# Substitutions in a minibinder against a Danaus protein

The site on C3 and PZP alpha-2-macroglobulin domain-containing protein 8 from Danaus mixes nonpolar side chains with acidic ones, spread over loops and strands. A 65-residue helical binder must cover this uneven surface without stranding polar groups away from water. All structures and binding effects here are predictions from modelled interfaces, not measurements.

Target (possibly a single domain): MTSGDQLPFDALIAGFQEEPIYIARAKHRGSLCPGKYVPSKQLAFLPWGHQEHRKSEFEVLCGYNAMWIKCRSPYLPSNVYVAGKSEVGRESLYIGRAMINNELVVGKVHMLYQTCYLPNQGKEVERTVFEVLAVGNNDTSEYNWKKQCFMVDCKPLCP

Starting binder, the initial running best: QSPLAYVRKLIRSNNPHRYPRLRQLRQHLVDRARYYDEGSPIYKDIQRGIAAADRELREYERRNQ

Here is the predicted structure of the unmutated complex.
């Protein structure tokens, strides 16, 4: 009932690592942190503090008209989509994606550090050339977050 | 695992949303192809995946005129 068939039909595909991967966010250590959702694992993976962090409760970004804009730090487009907040509470976090070993991976952009952080194989991978999710002209890009929870009886699943 | 293999898996699934998901996957593959050289194996696999998706979507349209 709570397996991979709970993926919203309009979840945005943001990358591909053996399967389509999706945009996630969840709370972590005071941040609202963007990352990736991997349906076969029923987990979101958040890049934070040099590591990937597994979350079984998270939100998935949905919509139809995703707009990705190529960026090179320190520049962001004026229409970048604000997806989260860093733990200090005043730094916006954005959704970014970039290539790792021929795979397109999605993660967070933190402009205090002018870097896109991508969760991969237990670690954060850093990129200074990446694409960011943006809001389209005349609001043609429609984004909304849908909650996902794969916890059983409110206990964490054993690893 | 490969884009083509995943497209075929989705086509054969009993997922009630497989056609909207197939359209999204097809568009993602078109966007993703830009990252690879046209002669590379991954580019060719992506193009075969796009073609497979297009064939299934055209068949679906014909069945649901």
């Amino acid at each position: 009932m709570t397996s991979g068939d709970q993926l919203p039909f309009d979840a945005l595909i943001a990358g591909f690592q053996e399967e389509p991967i999706y945009i996630a966010r969840a709370k972590h250590r005071g941040s609202l942190c963007p990352g990736k959702y991997v349906p076969s694992k029923q987990l979101a993976f958040l890049p934070w503090g040099h590591q990937e962090h597994r979350k079984s409760e998270f939100e998935v970004l949905c919509g139809y008209n995703a707009m990705w804009i190529k960026c090179r730090s320190p520049y962001l487009p004026s229409n970048v989509y604000v997806a989260g907040k860093s733990e200090v509470g005043r730094e916006s976090l954005y959704i970014g994606r970039a290539m790792i070993n021929n795979e397109l991976v999605v993660g967070k952009v933190h402009m205090l550090y002018q870097t896109c952080y991508l969760p991969n194989q237990g670690k954060e991978v850093e990129r200074t050339v990446f694409e960011v999710l943006a809001v389209g002209n005349n609001d043609t890009s429609e984004y909304n977050w849908k909650k996902q929870c794969f916890m059983v009886d409110c206990k964490p699943l054993c690893p | 695992q490969s884009p083509l293999a995943y497209v075929r898996k989705l086509i054969r699934s009993n997922n009630p949303h497989r056609y909207p998901r197939l359209r999204q996957l097809r568009q993602h593959l078109v966007d993703r192809a830009r990252y690879y050289d046209e002669g590379s194996p991954i580019y060719k696999d992506i193009q075969r995946g796009i073609a497979a998706a297009d064939r299934e979507l055209r068949e679906y349209e014909r069945r649901n005129q």

## Step 1: R21W and Q24H

Binder Arg21 lies against target Leu7 and hydrogen-bonds to its backbone, while Gln24 contacts target Ile13. The variant is predicted to bind the target far worse. No reliable pose emerges, so neither substitution can be singled out.

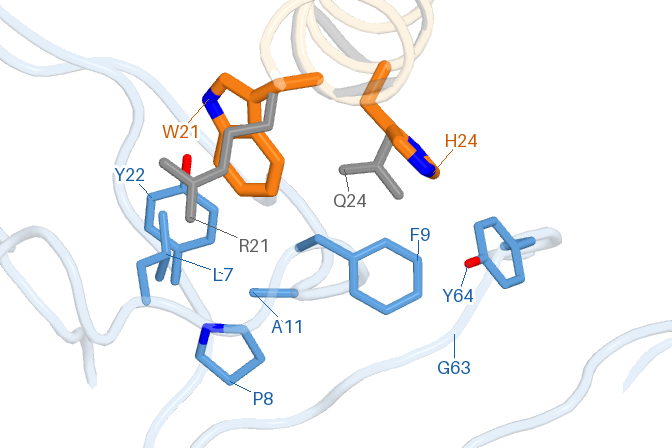
R21W and Q24H overlaid on the earlier pose near target Leu7, Pro8 and Phe9, with old side chains gray, new ones orange and target residues blue. Each close-up shows one of several predicted models, with close polar atoms joined by dashes; the text counts only contacts that most of the models share.

## Step 2: Y6W and R34M

Binder Tyr6 rests on target Phe16, Glu19 and Pro20, and Arg34 grazes target Glu131. Against the running best, predicted binding is greatly inferior. The model cannot place this variant with confidence, leaving the cause open.

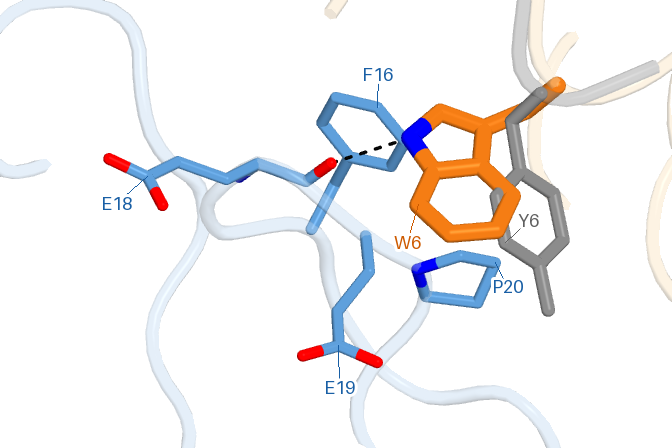
Y6W with target Phe16, Glu18, Glu19 and Pro20.

## Step 3: R21L and H28V

These substitutions replace binder Arg21, at target Leu7, and His28, which lies over target Ile13 and Gly15. They reduce predicted affinity. The pose is uncertain, although leucine's side chain cannot supply arginine's hydrogen bond.

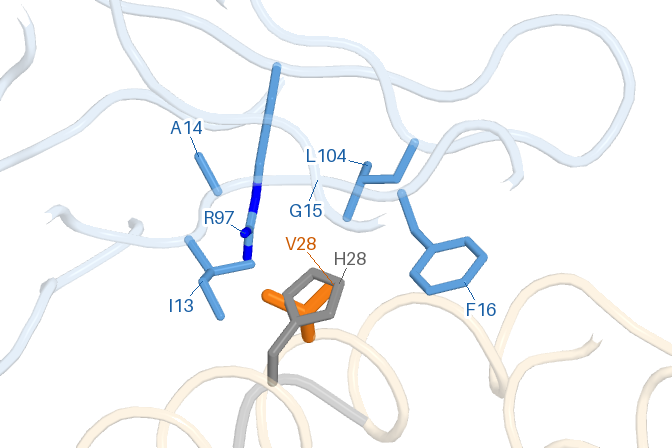
H28V with target Ile13, Ala14, Gly15 and Phe16.

## Step 4: Q1N and R34K

Binder Gln1 brushes target Phe16 and Glu18, and Arg34 is only marginally in contact with target Glu131. The variant is predicted to bind worse. Asn1 meets Glu18 and Lys34 forms a salt bridge with Glu131, so the contacts do not explain the loss.

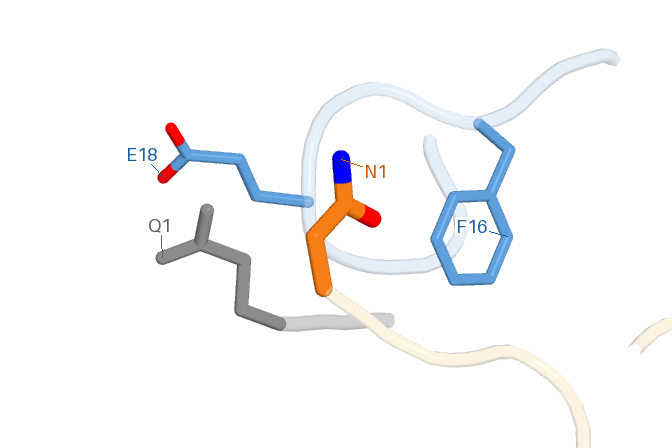
Q1N with target Phe16 and Glu18.

## Step 5: Y6R, R21N, L25R and Y35Q

Binder Tyr6 sits by target Phe16, Arg21 by Leu7 and Leu25 by Ile13. Binder Tyr35 covers target Met99 and Leu104 and hydrogen-bonds to Glu131. Computed binding is far inferior to that of the running best. There is no dependable pose, plausibly because several nonpolar contacts are handed to polar side chains at once.

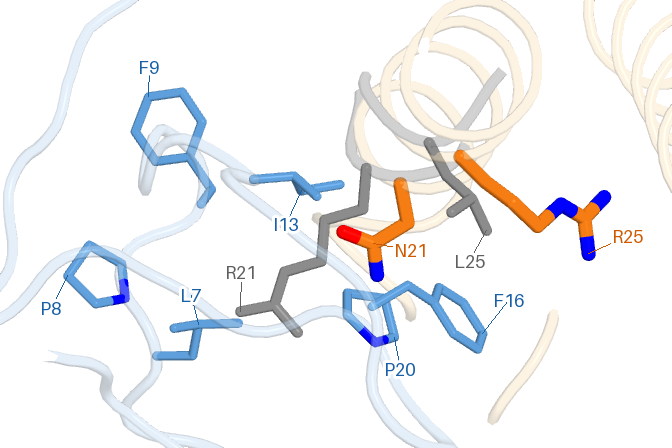
R21N and L25R overlaid on the earlier pose near target Leu7, Phe9 and Ile13.

## Step 6: Q1M and P20L

Binder Gln1 lies loosely by target Phe16 and Glu18, and Pro20, in helix 2, has no consistent partner. The substitutions greatly enhance predicted affinity, and both are carried forward. The Met1 backbone hydrogen-bonds to Glu18, and Leu20 reaches target Phe9 and Tyr64. Leucine may bury aromatic surface and steady the helix, but its share of the gain is unresolved.

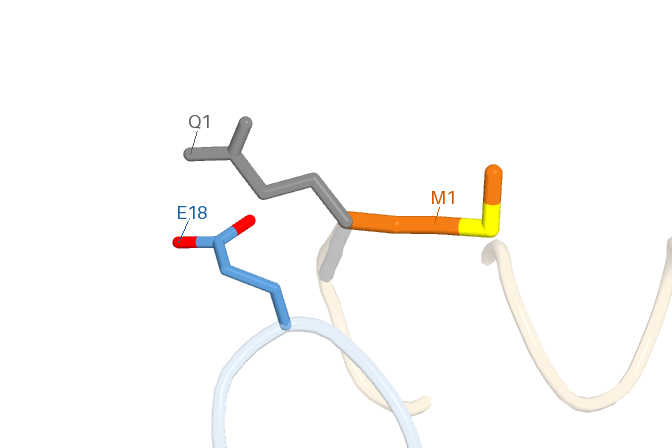
Q1M with target Glu18.

## Step 7: R21T

Binder Arg21, with its hydrogen bond to the target Leu7 backbone, now changes alone. The variant is expected to bind far worse. Thr21 only skims target Ile13 and Tyr22, and new contacts from binder Gln24 to target Leu12 and Ile13 do not compensate. Arginine's reach and hydrogen-bond donors appear to suit this loop, consistent with the earlier losses involving position 21.

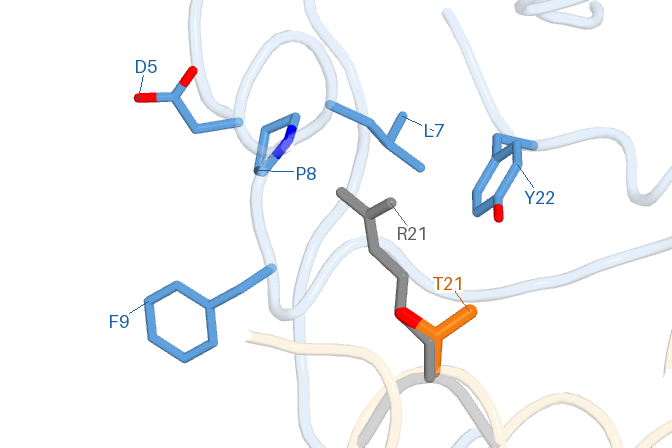
R21T with target Asp5, Leu7, Pro8, Phe9 and Tyr22.

## Step 8: Y6W and H17Y

Binder Tyr6 contacts target Phe16, Glu19 and Pro20, while His17, in a loop, meets target Phe9. Set against the running best, the variant is inferior in modelled binding. Both larger rings keep these partners, and Trp6 adds a hydrogen bond to the target Glu18 backbone. The contacts offer no reason for the decline.

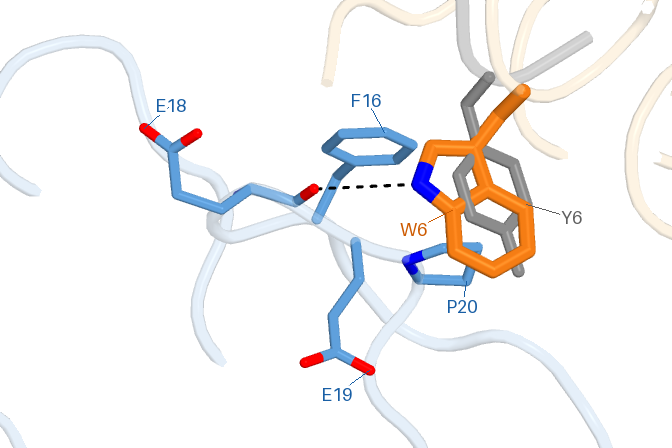
Y6W with target Phe16, Glu18, Glu19 and Pro20.

## Step 9: H28F

Binder His28 faces target Ile13 and Gly15 from helix 2. The substitution enhances predicted affinity and joins the running best. Phe28 extends the contact to target Ala14, Phe16 and Leu104, although binder Arg34 loses both a salt bridge to target Glu131 and its proximity to the like-charged Arg97. A larger, nonpolar ring probably suits this hydrophobic strand surface better than imidazole.

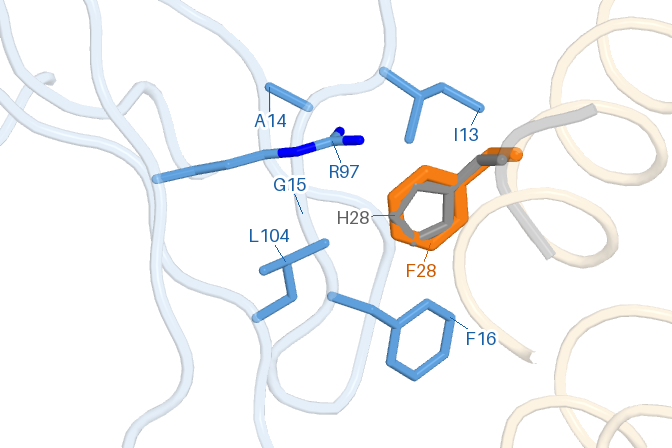
H28F with target Ile13, Ala14, Gly15, Phe16 and Leu104.

## Step 10: R32F and Y35T

Binder Arg32 hydrogen-bonds to the target Asn102 backbone, and Tyr35 engages target Met99 and Glu131. The variant is predicted to bind about equally and is not retained. Phe32 settles against target Phe16 and Leu104, whereas Thr35 scarcely reaches Met99. A gain may offset a loss, or both may be neutral.

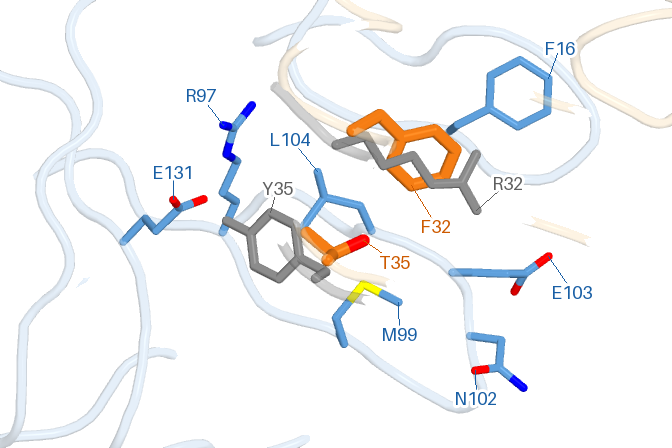
R32F and Y35T with target Phe16, Met99, Asn102, Leu104 and Glu131.

## Step 11: L20A, R21Y, F28P and I42M

Binder Leu20 touches target Phe9, and Arg21 now pairs with target Asp5 and bonds to the backbone from Leu7 to Phe9. Binder Phe28 covers the hydrophobic patch, while Ile42 has no stable target contact. Predicted binding falls far below that of the running best. Ala20 keeps Phe9 and Met42 stays clear, but Tyr21 loses the salt bridge and retains backbone bonding only to Leu7. Pro28 covers less of the patch and may also distort helix 2.

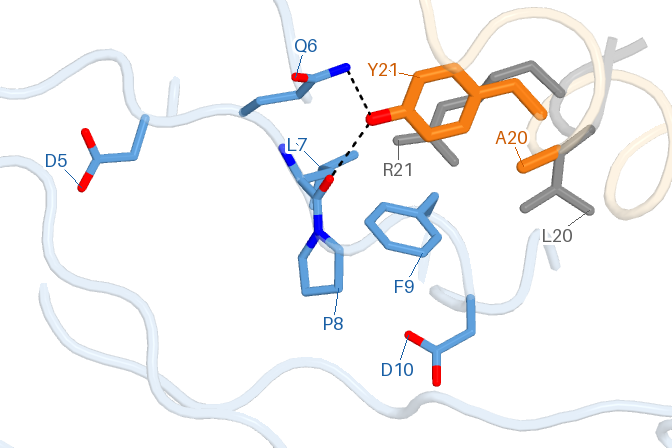
R21Y and L20A with target Asp5, Leu7, Pro8 and Phe9.

## Step 12: F28L

Binder Phe28 spans target Ile13 through Phe16 and reaches Leu104. The substitution reduces predicted affinity. Leu28 keeps the first stretch but misses Leu104, and binder Leu25 loses Ile13. Hydrophobicity alone seems insufficient without the ring's breadth.

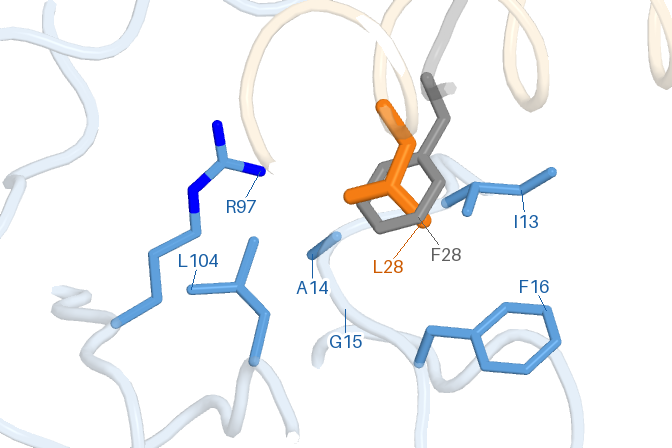
F28L with target Ile13, Gly15, Phe16 and Leu104.

## Step 13: S2Y, R21H, Q24F and L25K

Binder Ser2 grazes target Phe16, Arg21 holds the loop from Asp5 to Phe9, Gln24 hydrogen-bonds to the Phe9 backbone, and Leu25 contacts Ile13. The variant is predicted to bind far worse. It has no trustworthy pose, though the loss of Arg21 alone could account for the outcome.

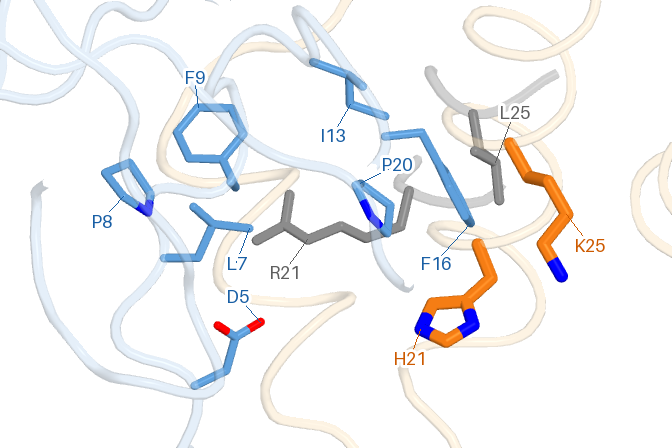
R21H and L25K overlaid on the earlier pose near target Asp5, Leu7, Phe9 and Ile13.

## Step 14: M1Q and F28H

The binder Met1 backbone bonds to target Glu18, and Phe28 covers the patch around target Phe16. With both reverted, computed binding is greatly inferior to that of the running best. Gln1 keeps a backbone bond to Glu18, but His28 retreats to target Ile13 and Gly15. That lost coverage probably explains at least part of the drop.

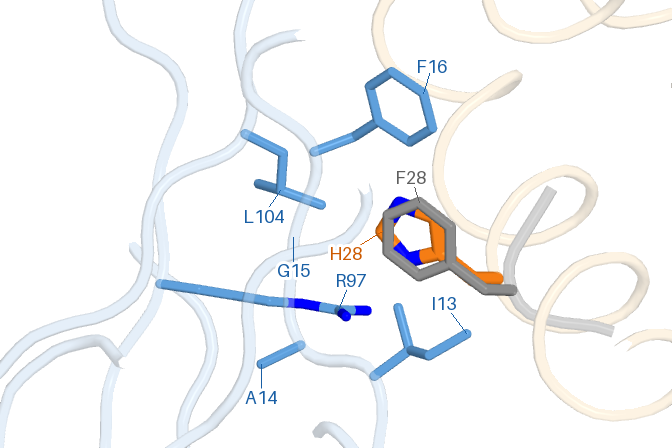
F28H with target Ile13, Ala14, Gly15, Phe16 and Leu104.

## Step 15: M1Q and L20P

Binder Met1 bonds to target Glu18, and Leu20 leans on target Phe9. Reverting the pair reduces predicted affinity. Gln1 and Pro20 preserve those contacts, so the advantage of Met1 and Leu20 may lie elsewhere, perhaps in helix stability.

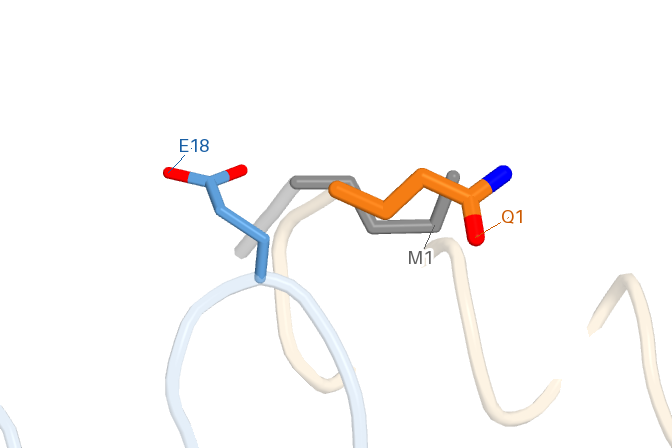
M1Q with target Glu18.

## Step 16: Y35R

Binder Tyr35 contacts target Met99 and hydrogen-bonds to Glu131. The variant is expected to bind about equally, and Tyr35 is kept. Arg35 makes a salt bridge with Glu131 but leaves Met99 and approaches the positive target Lys70, effects that may cancel.

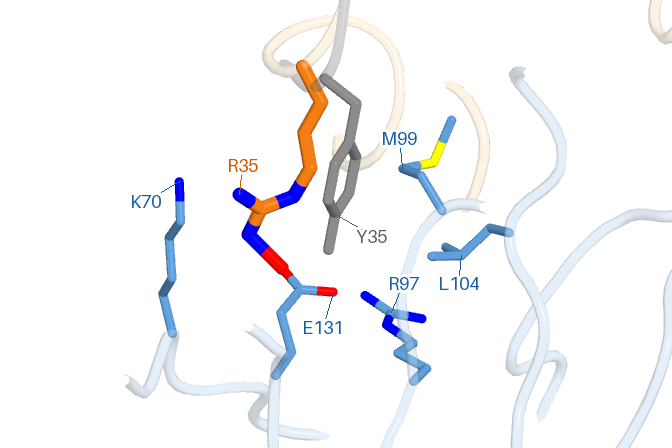
Y35R with target Lys70, Met99 and Glu131.

## Step 17: S2D, N15I, R32F and Y36H

Binder Ser2 brushes target Phe16, and Asn15 hydrogen-bonds to target Asp5. Binder Arg32 and Tyr36 both bond to the target Asn102 backbone, with Tyr36 also touching Met99. Predicted binding is superior to that of the running best, and all four substitutions are kept. Asp2 and Ile15 make only faint contact and His36 rests on Asn102, while Phe32 covers target Phe16, Met99 and Leu104. This nonpolar coverage may outweigh the lost hydrogen bonds, but R32F is never tested alone.

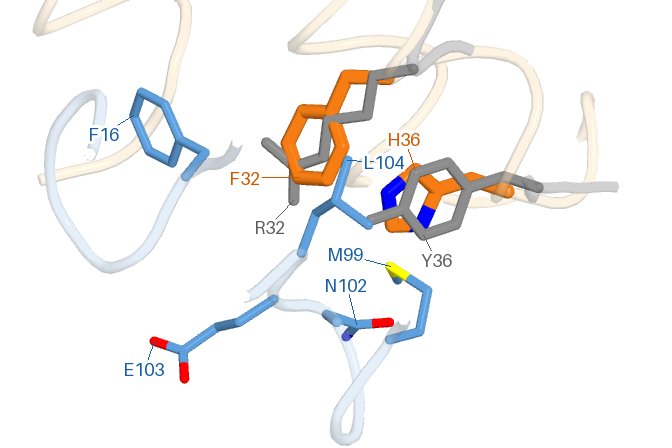
R32F and Y36H with target Phe16, Met99, Asn102 and Leu104.

## Resulting design

The best design overall carries Q1M, S2D, N15I, P20L, H28F, R32F and Y36H. Its interface is modelled with confidence, and its predicted binding is far better than that of the starting binder.

Final binder: MDPLAYVRKLIRSNIPHRYLRLRQLRQFLVDFARYHDEGSPIYKDIQRGIAAADRELREYERRNQ

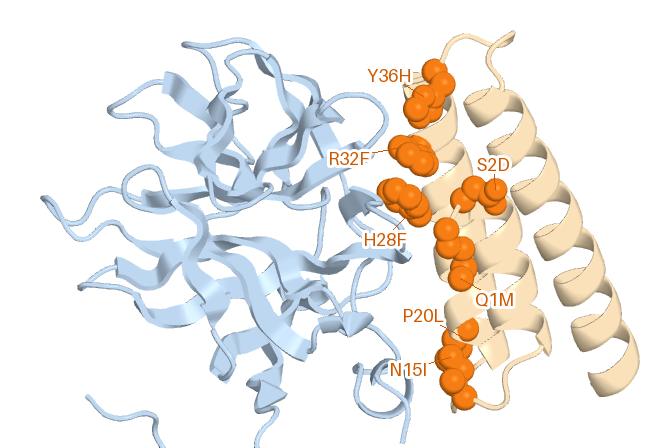
The final complex, with the target pale blue, the binder pale orange and side chains that differ from the start shown as orange spheres.

## What the target wants

The predictions most clearly favor two features: arginine at binder position 21, donating hydrogen bonds to the target backbone around Leu7, and phenylalanine at position 28, spanning target Ile13 to Phe16 and reaching Leu104. They also favor Met1 and Leu20 as a pair, by target Glu18 and Phe9 respectively, and, less certainly, Phe32 over target Phe16, Met99 and Leu104. Binder Tyr6, His17 and Leu25 complete the cover of target Pro20, Phe9 and Ile13, while position 35, beside target Glu131, accepts tyrosine or arginine.

The predictions argue against replacing Arg21 or putting a smaller or more polar side chain at position 28. Tryptophan at position 6 appears only in poorer variants, though never alone. An added salt bridge to target Glu131 does not by itself signal a gain in predicted affinity.